# An antibody Fv against a Streptomyces peptidase inhibitor

A loop tyrosine marked the site on this Streptomyces peptidase inhibitor, alongside a hydrophobic strand, an acidic side chain and loops offering backbone for hydrogen bonds. All structures and binding outcomes described here came from computational prediction, not measurement.

Target sequence: MSVAGAGNASATDTPHCPSGYFCAFEHMNFTGNVYLAAGSDASWPERINRKDSSWANAGITGPGIPAWVKVYPLNFQLGASTICLAPGREVSYLSYANDGGRSHGWYHGC

Starting Fv: VH: QVQLVQSGAEVKKPGASVKVSCKAFGYTFTNSQIHWVRQAPGQGLEWVGWIVPYYGQTRYAQKFQGRVTMTRDTSISTAYMELSRLRSDDTAVYYCARKPPNNRNYFDSWGQGTMVTVSS VL: DIQMTQSPSSVSASVGDRVTIACQASQYIDDDLNWYQQRPGKAPQLLIYAASYLHSGVPSRFSGSGSGTDFTLTINSLQPEDFATYYCQQGLDYPLTFGGGTKLEIK

Predicted structure:
Amino acid sequence: MSVAGAGNASATDTPHCPSGYFCAFEHMNFTGNVYLAAGSDASWPERINRKDSSWANAGITGPGIPAWVKVYPLNFQLGASTICLAPGREVSYLSYANDGGRSHGWYHGC
Amino acid sequence: QVQLVQSGAEVKKPGASVKVSCKAFGYTFTNSQIHWVRQAPGQGLEWVGWIVPYYGQTRYAQKFQGRVTMTRDTSISTAYMELSRLRSDDTAVYYCARKPPNNRNYFDSWGQGTMVTVSS
Amino acid sequence: DIQMTQSPSSVSASVGDRVTIACQASQYIDDDLNWYQQRPGKAPQLLIYAASYLHSGVPSRFSGSGSGTDFTLTINSLQPEDFATYYCQQGLDYPLTFGGGTKLEIK
């Protein structure tokens, strides 16, 4: 299990996602088809839309840069988010969120 | 220093295809998305799409879907945009632009542009 | 698609003047608004990201403000090199879209 740093978890790689991206993976444990996103996305492409099973946030913090990611069960960041990831955090599986993601956004916190 | 250097101007007939290259210098090519933006003569800027060099993933504006293909060769730090079935209204300067490796969509470095002229 | 509307389309001003350029989004974009300068025959160059953050190397006479749908670029004490076309761009949702531009000309 990857652990985000307690204080300032800014600007770090994760083991499975290159720096500066949010990654959503088709299968648990960071395997299968990967979707990389640098910004928000209101409508995930078909190859990952409702097919996500693990997630990694390698987002970079900085002046004016939101680095927390929320994943949503509806397009356009609608509905209650199923996951909120701090920068540096990864989730290898979460049954409630599994195959449910349709959009994501970047925020300054959860 | 980040620099993007594009291939030279092209003159094409309607129905042809054009492939524009964009070679990157001064940063780790796989860490940043490359976006393509065009500008018709005397007009504003229009987003065409992006490529993630790390895995070759792409996203295109709907108006170009089916006519545009973006690729890259990571061994030479070069991105490509190919536009097919050209029309006269595709005449424009085509820019590649780097999105910095962070969580926002803005472009901190631009290529010099490639003029593509489509004339009968 | 998010439409970006700039006003005015052109403005004439003198060296030393203060100029304000407006940009309006067709829907809420929070602070995800960027500004570019384009000199004739050149590629655009980034001035401001996230509505108000100056890009590295941009002179402090440039400033940006706003959030939601209404944004402003201000240039204090115009210099000769500032006569160019200015574009806003929303970064929130695809397709990424630009305003129509504001041409700043010497009076």

Binder residues carry H: (heavy chain) or L: (light chain), while target residues have no prefix. Numbering is sequential along each chain and follows no antibody scheme.

## CDR-H3 and the target loops

Variant 1, H:V52F + H:P101H + H:R104Y, was predicted to destabilize the complex greatly relative to the start. H:Val52 had rested on Tyr21, H:Pro101 had grazed Gly20 and Ile60, and H:Arg104 had hydrogen-bonded to the Gly64 backbone while lying against Ile65 and Pro66. The variant could not be placed reliably. The new rings may have been hard to accommodate, but none was tested alone.

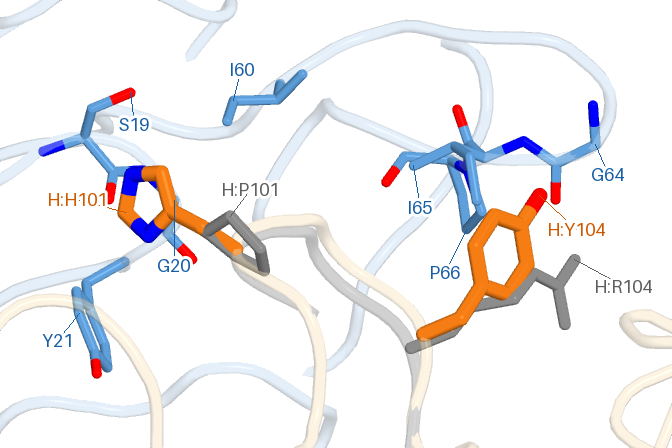
H:R104Y and H:P101H laid onto the earlier pose near Gly20, Ile60 and Ile65, with old side chains gray, new ones orange and target residues blue. The close-ups each come from a single predicted structure, whose polar contacts are dashed; the text counts only contacts that most of the models share.

Variant 2, H:P101N + H:N103Y, gave a large predicted loss against the starting design. H:Asn103 had fitted against Gly59, Ile65 and Trp106 and bonded to the backbone of Ile60 and Pro66. Tyrosine would struggle to copy that compact amide, and removing proline may have loosened the loop, though no dependable pose emerged to check either idea.

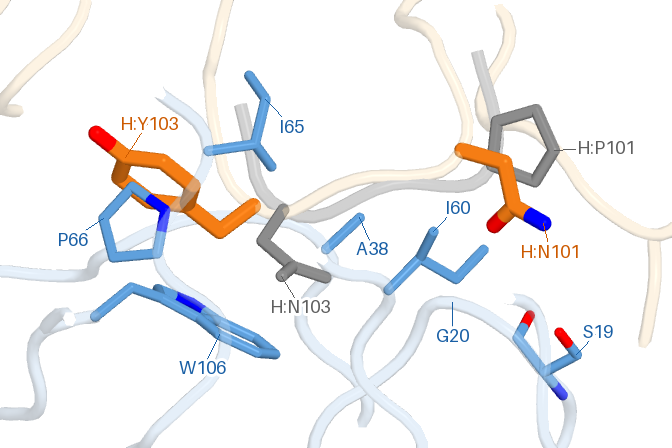
H:N103Y and H:P101N with Gly20, Ile60, Pro66 and Trp106.

Variant 3, H:K99V + H:N103S + L:D93N, was predicted to stabilize the complex and became the best design so far. The pose shifted. H:Ser103 traded the asparagine's contacts for a backbone-to-backbone hydrogen bond with Ala38, which H:Val99 only brushed where lysine had packed. L:Asn93 kept Ala42 and added Phe76.

H:Arg104 let go of Gly64, Ile65 and Pro66, while CDR-H1 engaged further: the backbones of H:Thr30 and H:Ser32 bonded to Tyr21, and H:Asn31 settled against Ser19. The new seating probably supplied the benefit, which could not be assigned to one mutation.

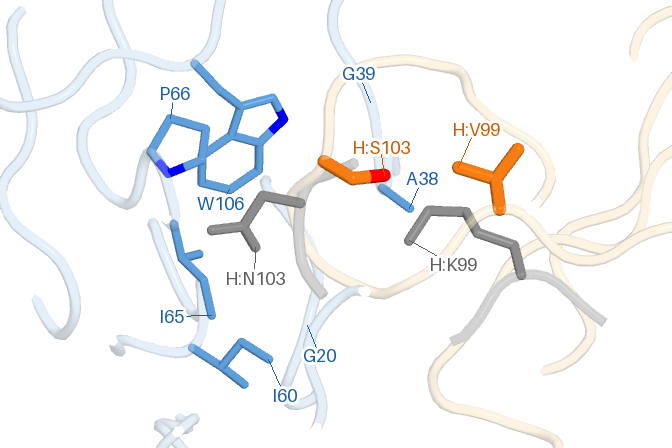
H:N103S and H:K99V with Ala38, Ile65 and Trp106.

## The light-chain rim

With L:D30N, variant 4, computed binding went up, and the mutation was carried forward. The aspartate had made no lasting contact, and the asparagine only just reached Gln77. So faint a touch explained little, although removing a negative charge at the rim may have helped.

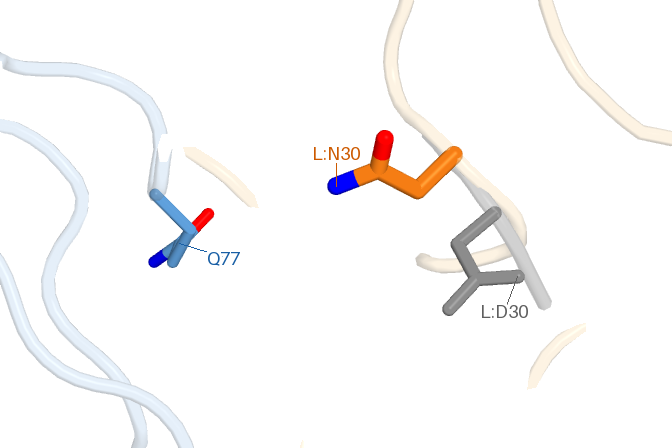
L:D30N beside Gln77.

Variant 5, L:Y49T, left computed binding about the same and was not kept. This framework tyrosine had touched Pro63 and Ile65 at the start, but by now neither it nor threonine engaged the target steadily, which would account for the indifference.

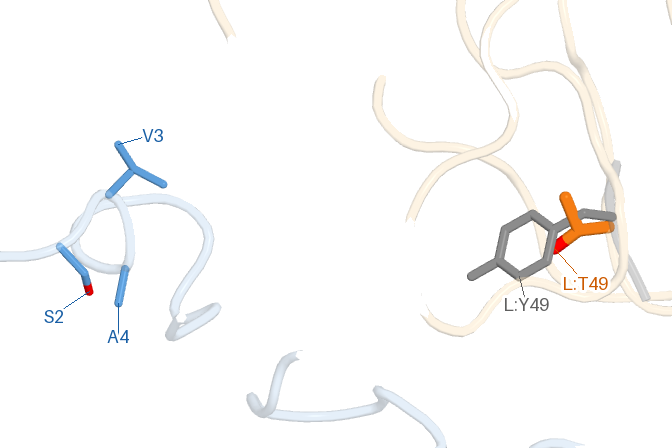
L:Y49T with Ser2, Val3 and Ala4.

## The heavy chain over Gly20, Ala38 and Ile60

Variant 6, H:P101D, was computed to be highly unfavorable compared with the best design so far. H:Pro101 had sat against Gly20 and Ile60, and with aspartate no trustworthy pose was found. A charge is costly to bury on a nonpolar patch, and the proline ring may also have held CDR-H3 in shape.

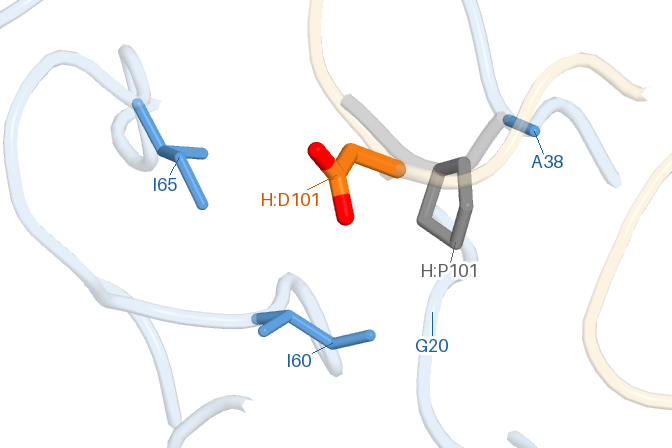
H:P101D with Gly20, Ala38 and Ile60.

A large predicted loss followed H:S32M + H:P101V + L:Y49E, variant 7. H:Val101 retained Gly20 and Ile60, and L:Glu49 stayed clear of the target. H:Met32 lacked the serine's backbone bond to Tyr21. Also gone were the H:Asn31 contact with Ser19 and the bonds from H:Gln33 to Ala38 and H:Gln57 to Leu36, suggesting a disturbance across several heavy-chain loops.

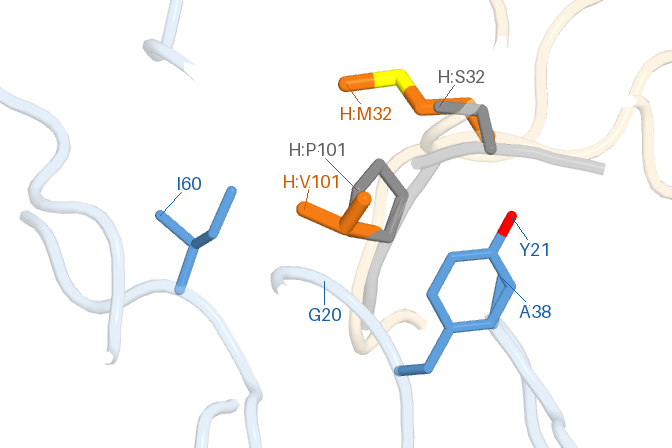
H:P101V and H:S32M with Gly20, Tyr21 and Ile60.

Computed binding went down sharply for variant 8, H:Y55G + H:V99L + H:P101I. Glycine removed the ring that had covered the strand residues Val34 and Leu36, and H:Ile101 held Ile60 but not Gly20. H:Val52 left Leu36, and H:Asn102 lost its bond to Pro66. New packing by H:Leu99 on Ala38 and H:Tyr54 on Tyr21 and Leu36 apparently did not compensate.

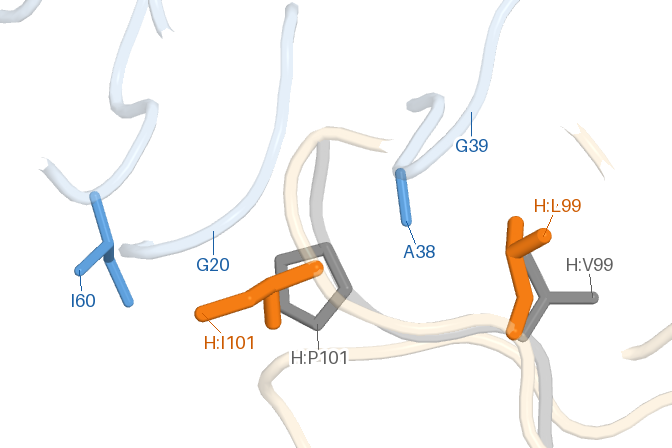
H:P101I and H:V99L with Gly20, Ala38 and Ile60.

Variant 9, H:N31Y + H:N102Y + H:S103I, was predicted to destabilize the complex severely. In the best design so far, H:Asn102 occupied the niche first held by H:Asn103, against Gly59, Ile60, Ile65 and Trp106, with bonds to the backbone of Ala38, Ile60 and Pro66. H:Ser103 paired its backbone with Ala38 and Ser40, and H:Asn31 touched Ser19. The variant had no reliable pose, perhaps because bulkier side chains prevented so close an approach.

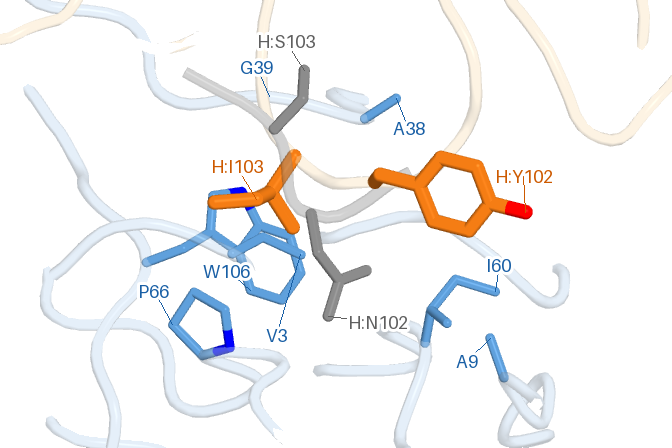
H:N102Y and H:S103I with Ala38, Ile60, Pro66 and Trp106.

## The Tyr21 and Phe76 flanks

Variant 10, H:Q33E + H:V52I + L:N93L, was computed to be unfavorable. H:Glu33 kept the glutamine's bond and packing at Ala38, and H:Ile52 still met Tyr21 and Leu36. L:Leu93 held Phe76 but released Ala42, while H:Asn31 left Ser19 and H:Gln57 lost its Leu36 bond. The cost may have come from these scattered changes or from the added charge.

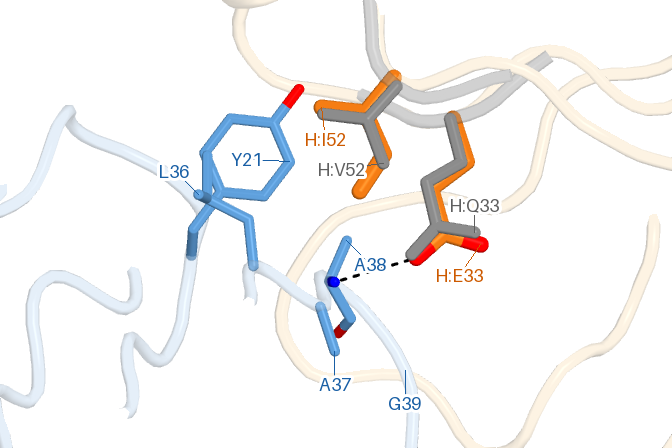
H:Q33E and H:V52I with Tyr21, Leu36 and Ala38.

Variant 11, H:S32R + L:L92F, brought a predicted gain, and both mutations joined the best design so far. H:Arg32 preserved the bond to Tyr21, which used the binder's backbone, and L:Phe92 lay against Ala42 and Phe76 as leucine had. An aromatic ring may have fitted Phe76 better, but the unchanged partners did not reveal which mutation mattered.

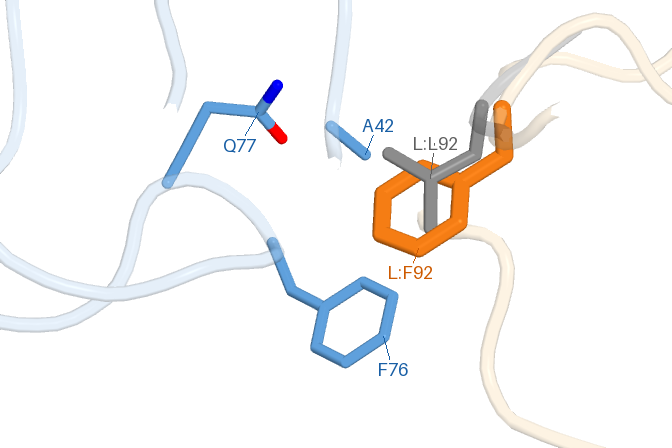
L:L92F with Ala42, Phe76 and Gln77.

For variant 12, H:S103G + L:N93S, computed binding went down steeply. H:Gly103 kept the backbone pairing with Ala38 but not Ser40, and the shorter L:Ser93 scarcely reached Ala42 and Phe76. H:Asn102 lost its Ala38 bond, H:Pro101 left Gly20, and H:Asn31 left Ser19. Glycine's flexibility may have unsettled CDR-H3 just as the light chain's packing thinned.

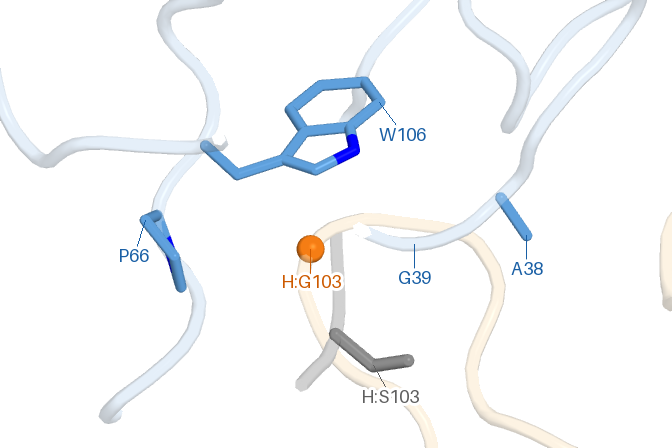
H:S103G with Ala38, Gly39, Pro66 and Trp106.

Variant 13, H:P53K + H:Y55H, was predicted to destabilize the complex. H:Lys53 skimmed Tyr21 as proline had, and H:His55 still covered Val34 and Leu36, though with a smaller, more polar ring. H:Gln57 gained Arg47, but H:Thr30 lost its Tyr21 bond and H:Asn31 its Ser19 contact. Altering CDR-H2 thus seemed to displace neighboring CDR-H1.

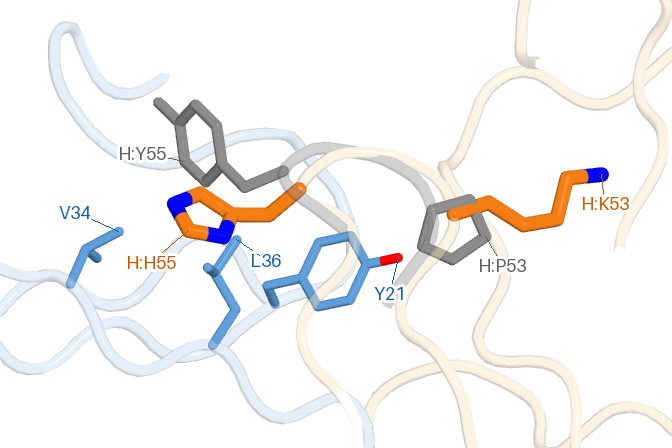
H:Y55H and H:P53K with Tyr21, Val34 and Leu36.

Variant 14, H:Y54F + H:P101Q + L:N93Y, produced a large predicted loss. Each new residue kept the old partners: Pro18 for H:Phe54, Gly20 and Ile60 for H:Gln101, and Ala42 and Phe76 for L:Tyr93. Only the H:Asn31 contact with Ser19 disappeared, too little to explain the size of the drop. A role for proline in shaping the loop would fit.

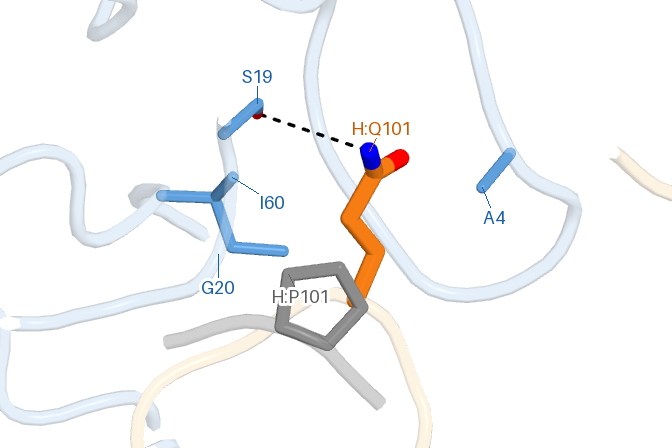
H:P101Q near Ser19, Gly20 and Ile60, with the old binder laid onto the new pose.

## The Ser19 and Asp41 loops

Variant 15, H:N31H + H:Y54L + H:R59L, was computed to be strongly unfavorable. H:His31 and H:Leu54 stayed on Ser19 and Pro18, respectively. H:Arg59 had formed a salt bridge with Asp41 and bonded to the Ser43 backbone, whereas leucine merely grazed Pro45. H:Gln33 also lost its Ala38 bond. Removing the charge pair was a plausible cause, though it was not isolated.

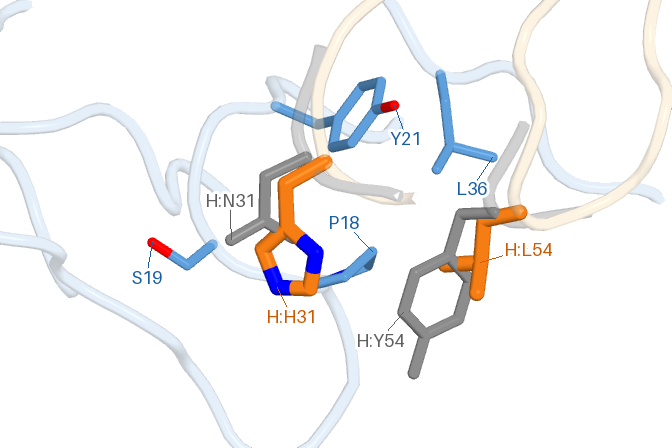
H:N31H and H:Y54L with Pro18, Ser19 and Tyr21.

Computed binding went down with H:N31V, variant 16. Asparagine had rested against Ser19, while valine made only glancing contact with Ser19, Gly20 and Tyr21. A short, branched hydrocarbon probably suited this polar edge less well than an amide.

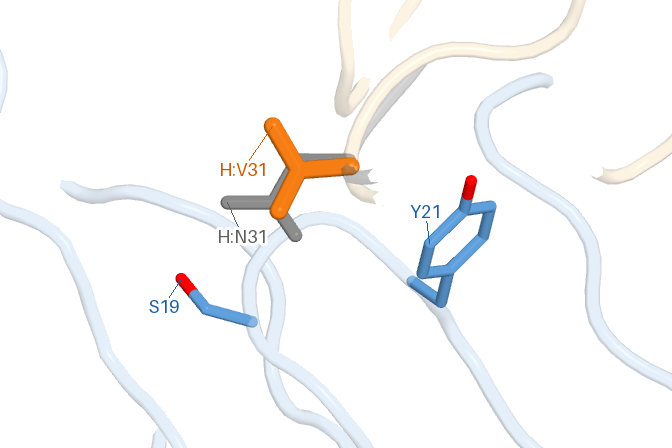
H:N31V with Ser19 and Tyr21.

Variant 17, H:S103Y + H:N105D, was predicted to destabilize the complex greatly. H:Tyr103 kept the Ala38 bond and reached Pro66, but gave up Ser40. H:Asp105 also lost the asparagine's bond to the Ser40 backbone, possibly because a carboxylate cannot donate a hydrogen bond. Farther away, H:Asn31 and H:Pro101 parted from Ser19 and Gly20, respectively.

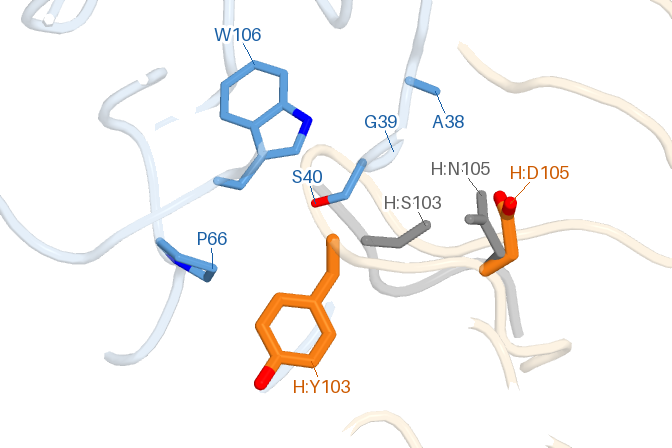
H:S103Y and H:N105D with Ala38, Ser40 and Pro66.

Variant 18, H:V52Y + H:R59M + L:F92Y, led to a large predicted loss. The mutations touched the packing at Tyr21 and Leu36, the Asp41 salt bridge, and the patch at Ala42 and Phe76. Methionine could not replace arginine's charge, and H:Tyr52 may have crowded Tyr21, but the pose was too uncertain to read new contacts.

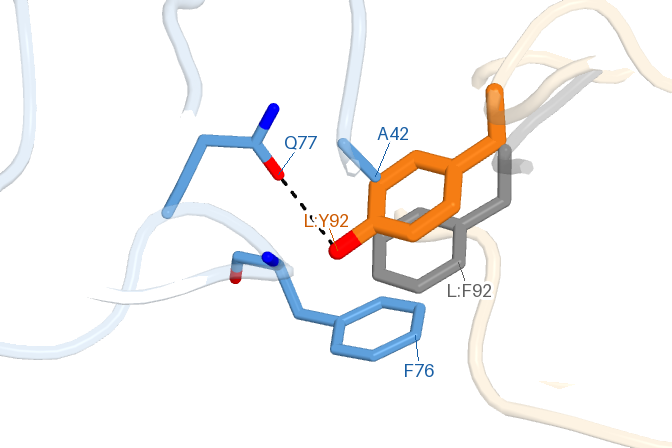
L:F92Y with Ala42, Phe76 and Gln77.

## The interface as a whole

Variant 11 was the best design overall, with a large predicted gain over the start. It carried H:S32R + H:K99V + H:N103S + L:D30N + L:L92F + L:D93N, and its interface was modelled with confidence.

Final Fv: VH: QVQLVQSGAEVKKPGASVKVSCKAFGYTFTNRQIHWVRQAPGQGLEWVGWIVPYYGQTRYAQKFQGRVTMTRDTSISTAYMELSRLRSDDTAVYYCARVPPNSRNYFDSWGQGTMVTVSS VL: DIQMTQSPSSVSASVGDRVTIACQASQYINDDLNWYQQRPGKAPQLLIYAASYLHSGVPSRFSGSGSGTDFTLTINSLQPEDFATYYCQQGFNYPLTFGGGTKLEIK

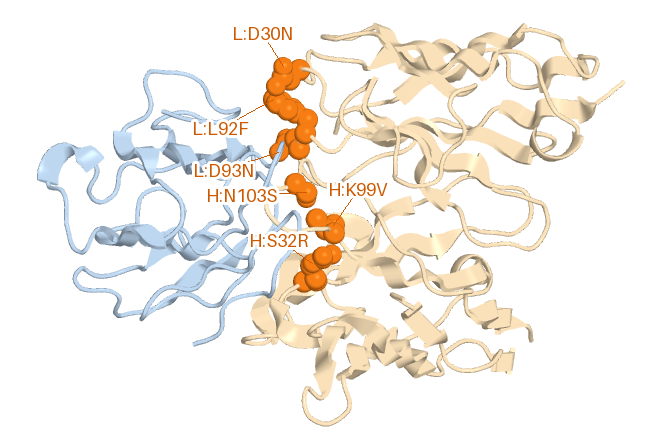
The whole final complex, with the target pale blue, the binder pale orange and side chains that differ from the start as orange spheres.

The predictions favored a compact CDR-H3 lying close to the target's backbone. H:Pro101 covered Gly20 and Ile60, the amide of H:Asn102 filled the niche by Trp106, and the small polar residues H:Ser103 and H:Asn105 bonded along Ala38 to Ser40. CDR-H1 offered its backbone to Tyr21, with neutral amides at H:Asn31 for Ser19 and H:Gln33 for Ala38.

Around that center, the favored design placed a small hydrophobe at H:Val52, aromatic rings at H:Tyr54 and H:Tyr55 over Pro18 and the strand, and a positive charge at H:Arg59 opposite Asp41. On the light chain, it had L:Phe92 and L:Asn93 against Ala42 and Phe76, L:Tyr94 against Asp41, and neutral L:Asn30 in place of an acid.

The predictions argued most consistently against replacing H:Pro101, since every variant that did so fared far worse, although only aspartate was tried alone. Valine in place of H:Asn31 was also disfavored by itself. On the weaker evidence of combined mutations, the other changes to avoid were enlarging H:Val52 or H:Asn102, swapping H:Ser103 for glycine or a bulky residue, shrinking H:Tyr55, and removing the charge of H:Arg59.